# Antibody variants against a bacterial addiction module toxin

The target is a bacterial addiction module toxin, the toxic partner of a toxin-antitoxin pair.

Target sequence: MLTIKYTKQFKKSLKKMTRQGKDLNKLFEIVSLLKSKHAIPKKNRDHALQGRYRGTIGVRELHIEPDWLLVYQIIDDELVLILVDTGSHSDLF

The site is a largely helical surface bordered by strand and loop residues. The binder is an antibody Fv, numbered sequentially along each chain.

Starting design: VH: EVQLVESGGGLVQPGGSLRLSCAASGFTLSDYSMNWVRQAPGKGLEWVSWIHSIIGSTYYADSVKGRFTISRDNAKNSLSLQMNSLRDEDTAVYYCARDFGSVSPDGMDVWGQGTTVTVSS VL: DIQMTQSPSSVSASVGDRVTITCRASQGILNHLAWYQQKPGKAPKFLIYAASSLASGVPSRFSGSGSGTDFTLTISSLQPEDFATYYCLQYQGPPATFGGGTKVEIK

Computed backbone of the complex, before any changes:
């Protein structure tokens, strides 16, 4: 089980997604799979981002919904899952 | 030493109102999702209400929806349950409980001692 | 709502017995299942989360297994302090749901 940490930006973005009516249960399901290191379903199109994301390398992205993304990082040697940001493609990129 | 202490239980007539409080110590309450759970005499546990740590979204069991309101006061590090239009079947011990999980639920790891609500004519 | 069917409702057992308690969810809940122990007049005690992970300070004679819809709590060698009522909880998302409980009694 990974320890979850999240950025201040993730907190702000999650509140925005909630105001837009997004279903938090979908986020909870994905976060539960990530923190227990279960395989992510193909429909979520989980993949590594190339290069840096906001100054950080080793960041990954998946789709909670077609235009609702989760940007995250796993620090394996510390057993930490960092929730970096969430939102639409245009919000994040 | 993480601790939850409920208060505000008592005897109330059907149709009445009561406000329960839950004081948290040893942790910041707003960092955790919080629950109310009740247990009627001789019965099992029943989940009542939940408030999300980050966004403050609230959820209720169908049996209490529209009558009960969960809230928190971050400045006082406390959780509340406002209970209106009380019925005989609301008689129970009421527990507040902290969700173990950070963002997604992981179950309730810390419980208070409970406070007793009796609804009787 | 996700319904949790817990069985048996009670079991009569002796110290040293292996006790098995089951919960079934009405729909898939992944591993989002917790187990609690409750003694009369006390708050529930957190035993297991994520179906199989022991909470801090829980003796190794307790174990959990299962995923999806079928879950099991096992006490490998019952001790005097284990006579209590046990509850499962699904926490896939609100509303959360408890099973009906299993009372473990001395024979």
């Amino acid at each position: 089980m990974l320890t979850i940490k999240y950025t201040k930006q993730f907190k702000k973005s999650l509140k925005k997604m909630t105001r837009q009516g997004k279903d938090l249960n979908k986020l909870f399901e994905i976060v539960s799979l990530l923190k227990s290191k279960h395989a992510i379903p193909k429909k979520n199109r989980d993949h590594a981002l190339q290069g840096r994301y906001r100054g950080t390398i080793g960041v990954r992205e998946l789709h909670i919904e077609p235009d609702w993304l989760l940007v995250y990082q796993i620090i394996d040697d510390e057993l930490v899952l960092i929730l970096v940001d969430t939102g639409s493609h245009s919000d994040l990129f | 030493e993480v601790q939850l202490v409920e208060s505000g239980g008592g005897l109330v007539q059907p149709g009445g109102s009561l406000r329960l409080s839950c004081a948290a110590s040893g942790f910041t309450l707003s960092d955790y999702s919080m629950n109310w759970v009740r247990q009627a005499p001789g019965k099992g546990l029943e989940w009542v209400s939940w408030i999300h740590s980050i966004i403050g979204s609230t959820y209720y069991a169908d049996s209490v929806k529209g009558r009960f309101t969960i809230s928190r006061d971050n400045a006082k590090n406390s959780l509340s349950l406002q209970m209106n239009s009380l019925r005989d079947e609301d008689t129970a011990v009421y527990y507040c409980a902290r969700d173990f999980g950070s963002v997604s639920p992981d179950g309730m790891d810390v419980w208070g001692q409970g406070t007793t609500v009796t609804v009787s004519s | 709502d996700i319904q949790m069917t817990q069985s048996p409702s009670s079991v009569s057992a002796s110290v040293g017995d292996r006790v098995t308690i089951t919960c079934r969810a009405s729909q898939g809940i992944l591993n989002h299942l917790a187990w609690y122990q409750q003694k009369p007049g006390k708050a529930p005690k957190f035993l297991i989360y994520a179906a199989s992970s022991l909470a801090s300070g829980v003796p190794s004679r307790f174990s959990g297994s299962g995923s999806g819809t079928d879950f099991t709590l096992t006490i490998s060698s019952l001790q005097p302090e284990d006579f209590a009522t046990y509850y499962c909880l699904q926490y896939q998302g609100p509303p959360a749901t408890f099973g009906g409980g299993t009372k473990v009694e001395i024979k």

In the starting design, CDR-H2 of VH lies against the target's helices around L14, L24 and F28. CDR-H3 reaches target strand residues I4, Y6 and L83, along with F28, V31 and K35, while CDR-L1 of VL meets target S32 and L33. All structures and outcomes here are computed predictions, untested by experiment. Each variant is built on, and compared with, the best design so far, called the template.

## 1. VH I55->T

VH I55, in CDR-H2, rests against target L14, K15, T18 and L24. With threonine, predicted affinity increases greatly, and the variant becomes the template.

VH T55 keeps these contacts except K15, which VH I54 takes over. VH H52 also gains target L24, and VH V103 gains target I4. The smaller side chain probably lets the loops settle more closely.

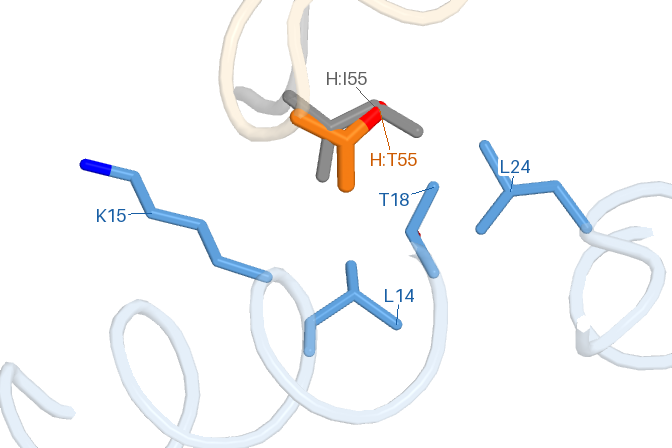
VH I55->T is shown with the old side chain in gray, the new one in orange and target L14, K15, T18 and L24 in blue. Only one of the repeated predictions is pictured each time, with dashes for its possible hydrogen bonds; the discussion ignores those that don't recur across predictions.

## 2. VH S104->I + VL Q92->L

VH S104, in CDR-H3, touches target F28 and hydrogen-bonds to K35; VL Q92, in CDR-L3, grazes target F28 and S32. The pair comes out ahead in the prediction and is carried forward.

VH I104 trades the hydrogen bond for contact with target I4, F28, V31 and S32, while VL L92 stays peripheral. Covering this mostly hydrophobic patch is the likely benefit, though neither replacement is tested alone.

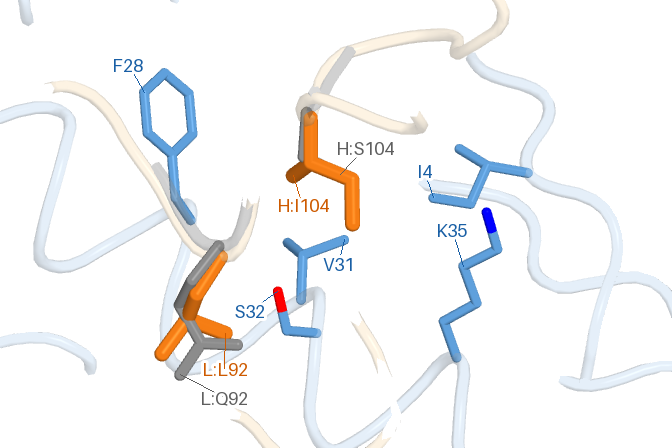
VH S104->I + VL Q92->L appear beside target I4, F28, V31, S32 and K35.

## 3. VH T55->D + VH I104->Y

VH T55 contacts target L14, T18 and L24, and VH I104 covers target I4, F28, V31 and S32. Predicted affinity decreases sharply, so the template stays.

The complex cannot be placed reliably, leaving no contacts to interpret. A charge beside leucines, an oversized aromatic ring, or both could be responsible.

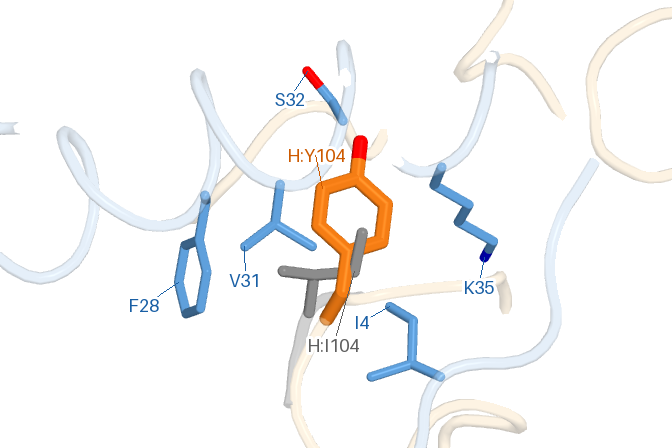
VH I104->Y is drawn with target I4, F28, V31, S32 and K35.

## 4. VH T55->K + VH S57->W

Both positions are in CDR-H2, where VH T55 meets target L14, T18 and L24, and VH S57 only brushes the last two. The variant falls far behind in the prediction and is dropped.

No dependable binding orientation emerges. Lysine brings charge and tryptophan brings bulk, and either may disturb a loop lying close to the helices.

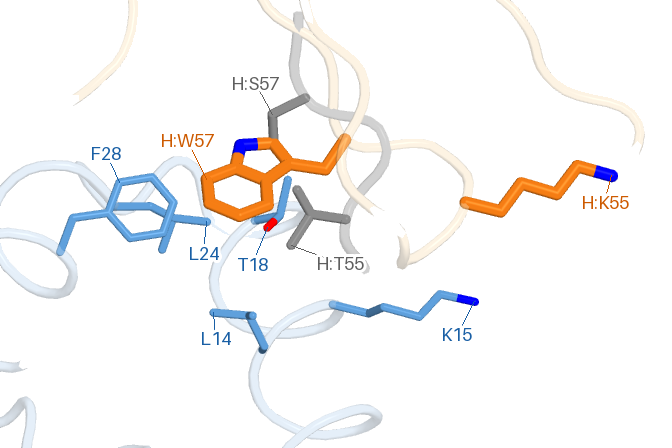
VH T55->K + VH S57->W are shown near target L14, K15, T18, L24 and F28.

## 5. VH S102->P

VH S102, in CDR-H3, makes glancing contact with target I4 and Y6. Predicted affinity is essentially unchanged, and the template keeps serine.

Proline sits more fully against target I4, but that added contact seems too modest to matter by itself.

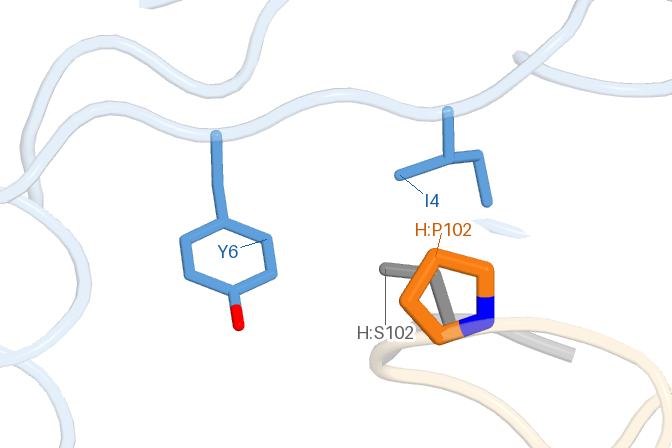
VH S102->P appears next to target I4 and Y6.

## 6. VH S102->P + VH G107->P

VH S102 skims target I4 and Y6, while VH G107, further along CDR-H3, has no lasting contact with the target. Predicted affinity increases, and both prolines enter the template.

VH P102 now lies against both target I4 and Y6, whereas VH P107 remains off the interface. Comparison with variant 5 points to VH P107 as the difference, alone or in cooperation with VH P102. Exchanging flexible glycine for proline may hold the loop in a shape that suits the site.

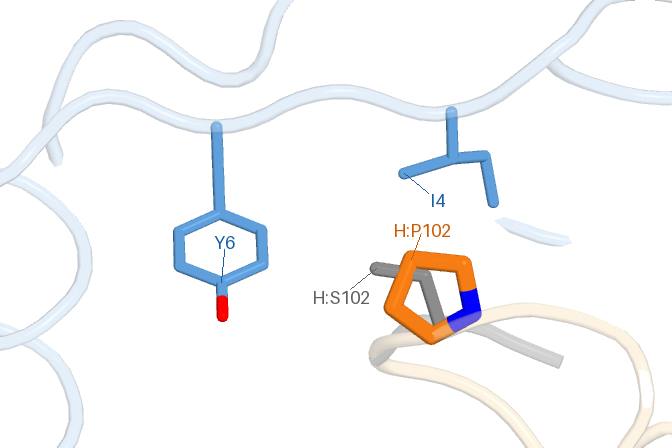
VH S102->P is drawn alongside target I4 and Y6.

## 7. VL N31->L

VL N31, in CDR-L1, hydrogen-bonds to target S36. The variant comes out about level in the prediction and is not adopted.

Leucine gives up that bond and meets target M1, as does VL H32. The new packing may roughly offset the lost polar contact.

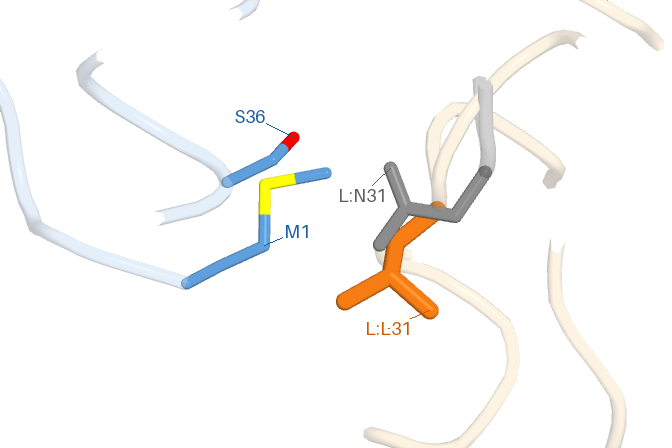
VL N31->L is shown with target M1 and S36.

## 8. VH I54->R

VH I54, in CDR-H2, nestles among target Y6, K11, L14 and K15. Arginine brings a large decrease in predicted affinity, and isoleucine stays.

The modelled arrangement is too uncertain to read. Plausibly, a long, positive side chain spoils the hydrophobic fit and is repelled by the target's lysines.

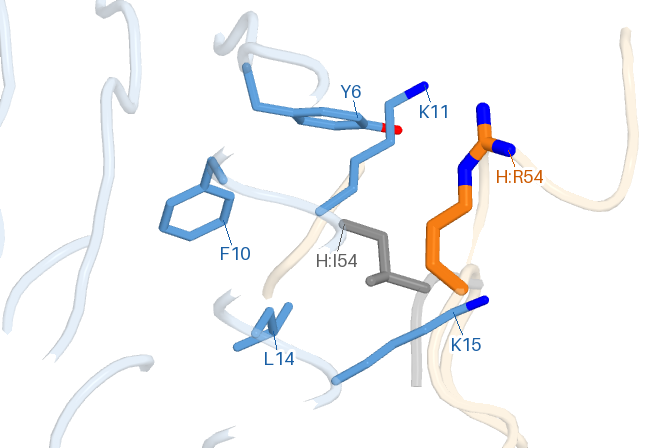
VH I54->R appears among target Y6, F10, K11, L14 and K15.

## 9. VH I54->V + VH I104->L

VH I54 touches target Y6, K11, L14 and K15, and VH I104 touches target I4, F28, V31 and S32. This pair comes out behind in the prediction and is set aside.

VH V54 no longer reaches target L14 or K15. VH L104 keeps the same partners, but VH P102 loses target I4 and Y6, and VH V103 loses target F10. Shorter reach in CDR-H2 and a shift in CDR-H3 may both contribute.

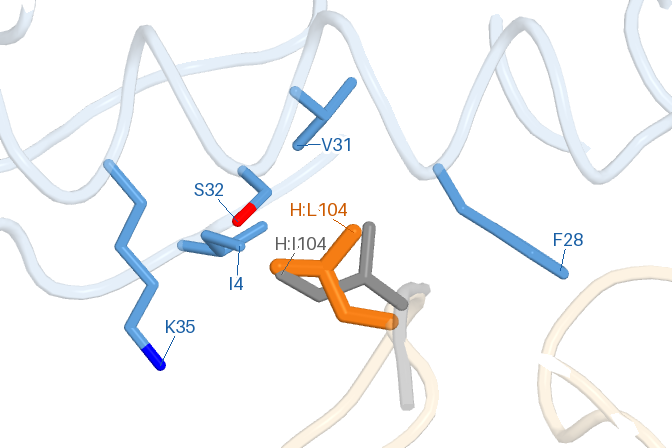
VH I104->L is shown beside target I4, F28, V31, S32 and K35.

## 10. VH Y59->H + VH D106->S

VH Y59, in CDR-H2, lightly touches target L24, N25 and F28; VH D106, in CDR-H3, forms a salt bridge with target K35. Predicted affinity decreases steeply, leaving the template as it is.

VH H59 only grazes target N25, and VH S106 holds no steady contact. Losing the salt bridge is the likelier cause, although the two effects cannot be separated.

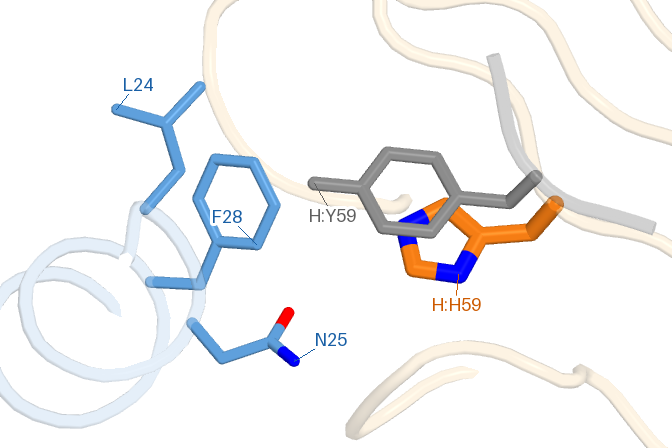
VH Y59->H is drawn with target L24, N25 and F28.

## 11. VH W50->P + VH S57->P

In CDR-H2, VH W50 leans on target F28, and VH S57 brushes target T18 and L24. The prediction puts this variant far behind, and neither replacement is kept.

Neither proline engages the target. VL P94 gains target N25, but VH P102 loses target Y6, VH V103 loses target F10, and VL L30 loses target S32. Beyond removing an aromatic contact, the prolines may distort the backbone and shift the whole interface.

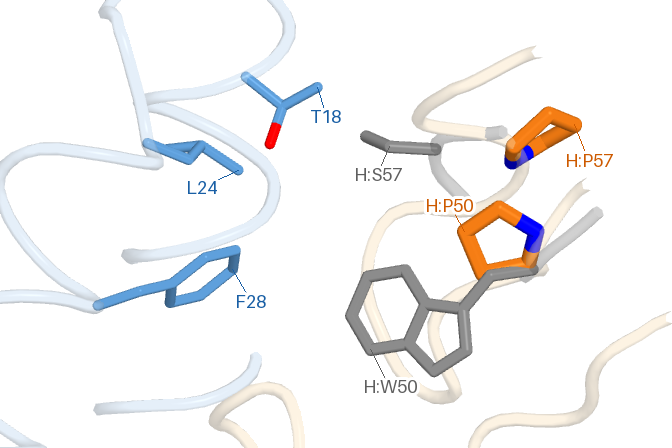
VH W50->P + VH S57->P appear with target T18, L24 and F28.

## 12. VH P102->F

VH P102 rests on target strand residues I4 and Y6. With phenylalanine, predicted affinity decreases, so proline remains.

The aromatic ring contacts target Y6 but not I4. Since serine and proline perform alike in variant 5, the position probably suits a compact residue.

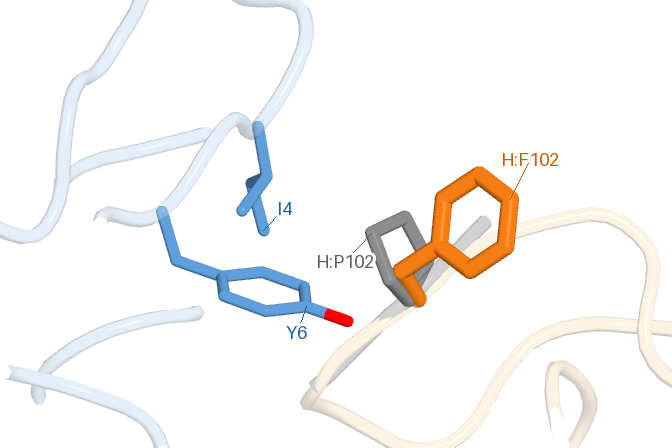
VH P102->F is shown next to target I4 and Y6.

## 13. VL N31->R

Arginine replaces VL N31, the hydrogen-bond partner of target S36. Predicted affinity holds about steady, and the template is unchanged.

VL R31 just reaches target M1, which VL H32 also picks up. Together with variant 7, this suggests a tolerant edge position whose hydrogen bond is dispensable.

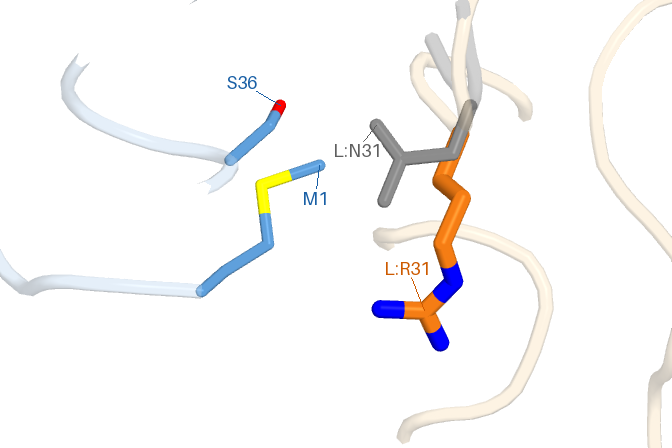
VL N31->R is drawn near target M1 and S36.

## 14. VH W50->F

The indole of VH W50 lies against target F28. Phenylalanine comes out behind in the prediction, and tryptophan is retained.

VH F50 makes no persistent target contact. Being aromatic is apparently insufficient here, as the smaller ring seems to lack the reach.

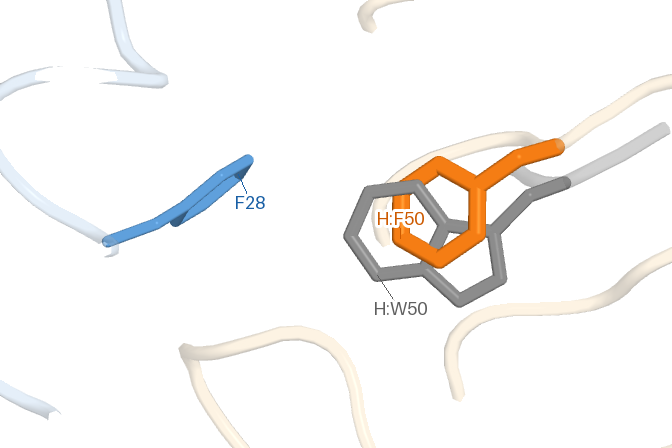
VH W50->F appears with target F28.

## 15. VH H52->F + VH I104->L

VH H52, in CDR-H2, contacts target F28, while VH I104 covers target I4, F28, V31 and S32. Predicted affinity decreases, and the template stands.

VH F52 adds target L14 and L24, and target K15 passes from VH I54 to VH T55. However, VH L104 loses target S32, and VH P102 loses target I4 and Y6. That last loss also occurs in variant 9, which casts suspicion on the shared leucine without isolating it.

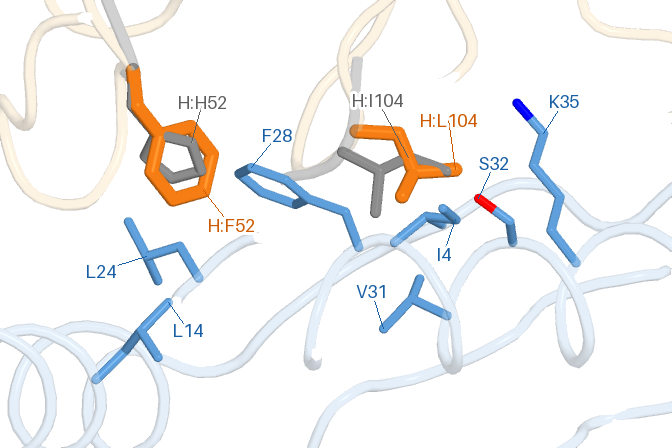
VH H52->F + VH I104->L are shown among target I4, L14, L24, F28, V31, S32 and K35.

## The resulting design

Variant 6 is the best overall, with a confidently modelled interface and predicted affinity far above that of the starting design. It carries VH I55->T + VH S102->P + VH S104->I + VH G107->P + VL Q92->L.

Final sequence: VH: EVQLVESGGGLVQPGGSLRLSCAASGFTLSDYSMNWVRQAPGKGLEWVSWIHSITGSTYYADSVKGRFTISRDNAKNSLSLQMNSLRDEDTAVYYCARDFGPVIPDPMDVWGQGTTVTVSS VL: DIQMTQSPSSVSASVGDRVTITCRASQGILNHLAWYQQKPGKAPKFLIYAASSLASGVPSRFSGSGSGTDFTLTISSLQPEDFATYYCLQYLGPPATFGGGTKVEIK

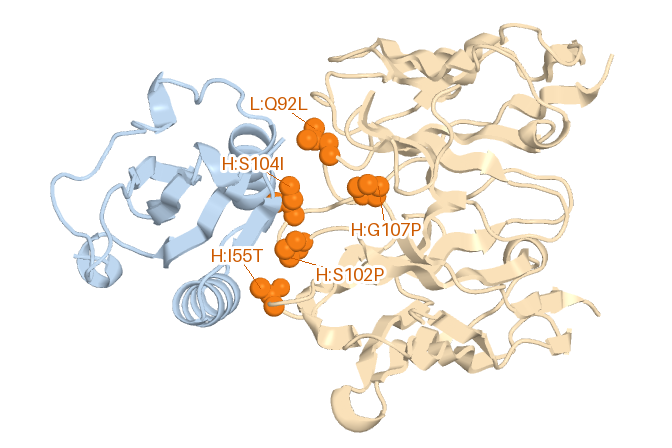
The whole final complex is shown with the target in pale blue, the binder in pale orange and the side chains that differ from the start as orange spheres.

## What this target wants from a binder

The predictions favor a closely fitted, mostly hydrophobic surface around target F28, supplied by VH W50, H52, I104 and P105 with VL P94. VH 50 does best with the reach of tryptophan. Near target L14, they favor isoleucine at VH 54 and the smaller threonine at VH 55.

In CDR-H3, the favored design has a compact residue at VH 102, valine at VH 103 against the target's strands, and isoleucine at VH 104. It keeps acidic VH D106 opposite target K35, and adds proline at VH 107, probably for loop shape. The evidence for VH 104, 106 and 107 comes only from paired replacements. VL 31, by contrast, accepts polar, hydrophobic or charged side chains.

The predictions argue against arginine at VH 54, a smaller ring at VH 50 and a bulky one at VH 102. With less certainty about which replacement is responsible, they also disfavor charge at VH 55, prolines at VH 50 and 57, leucine or tyrosine at VH 104, and giving up the salt bridge to target K35.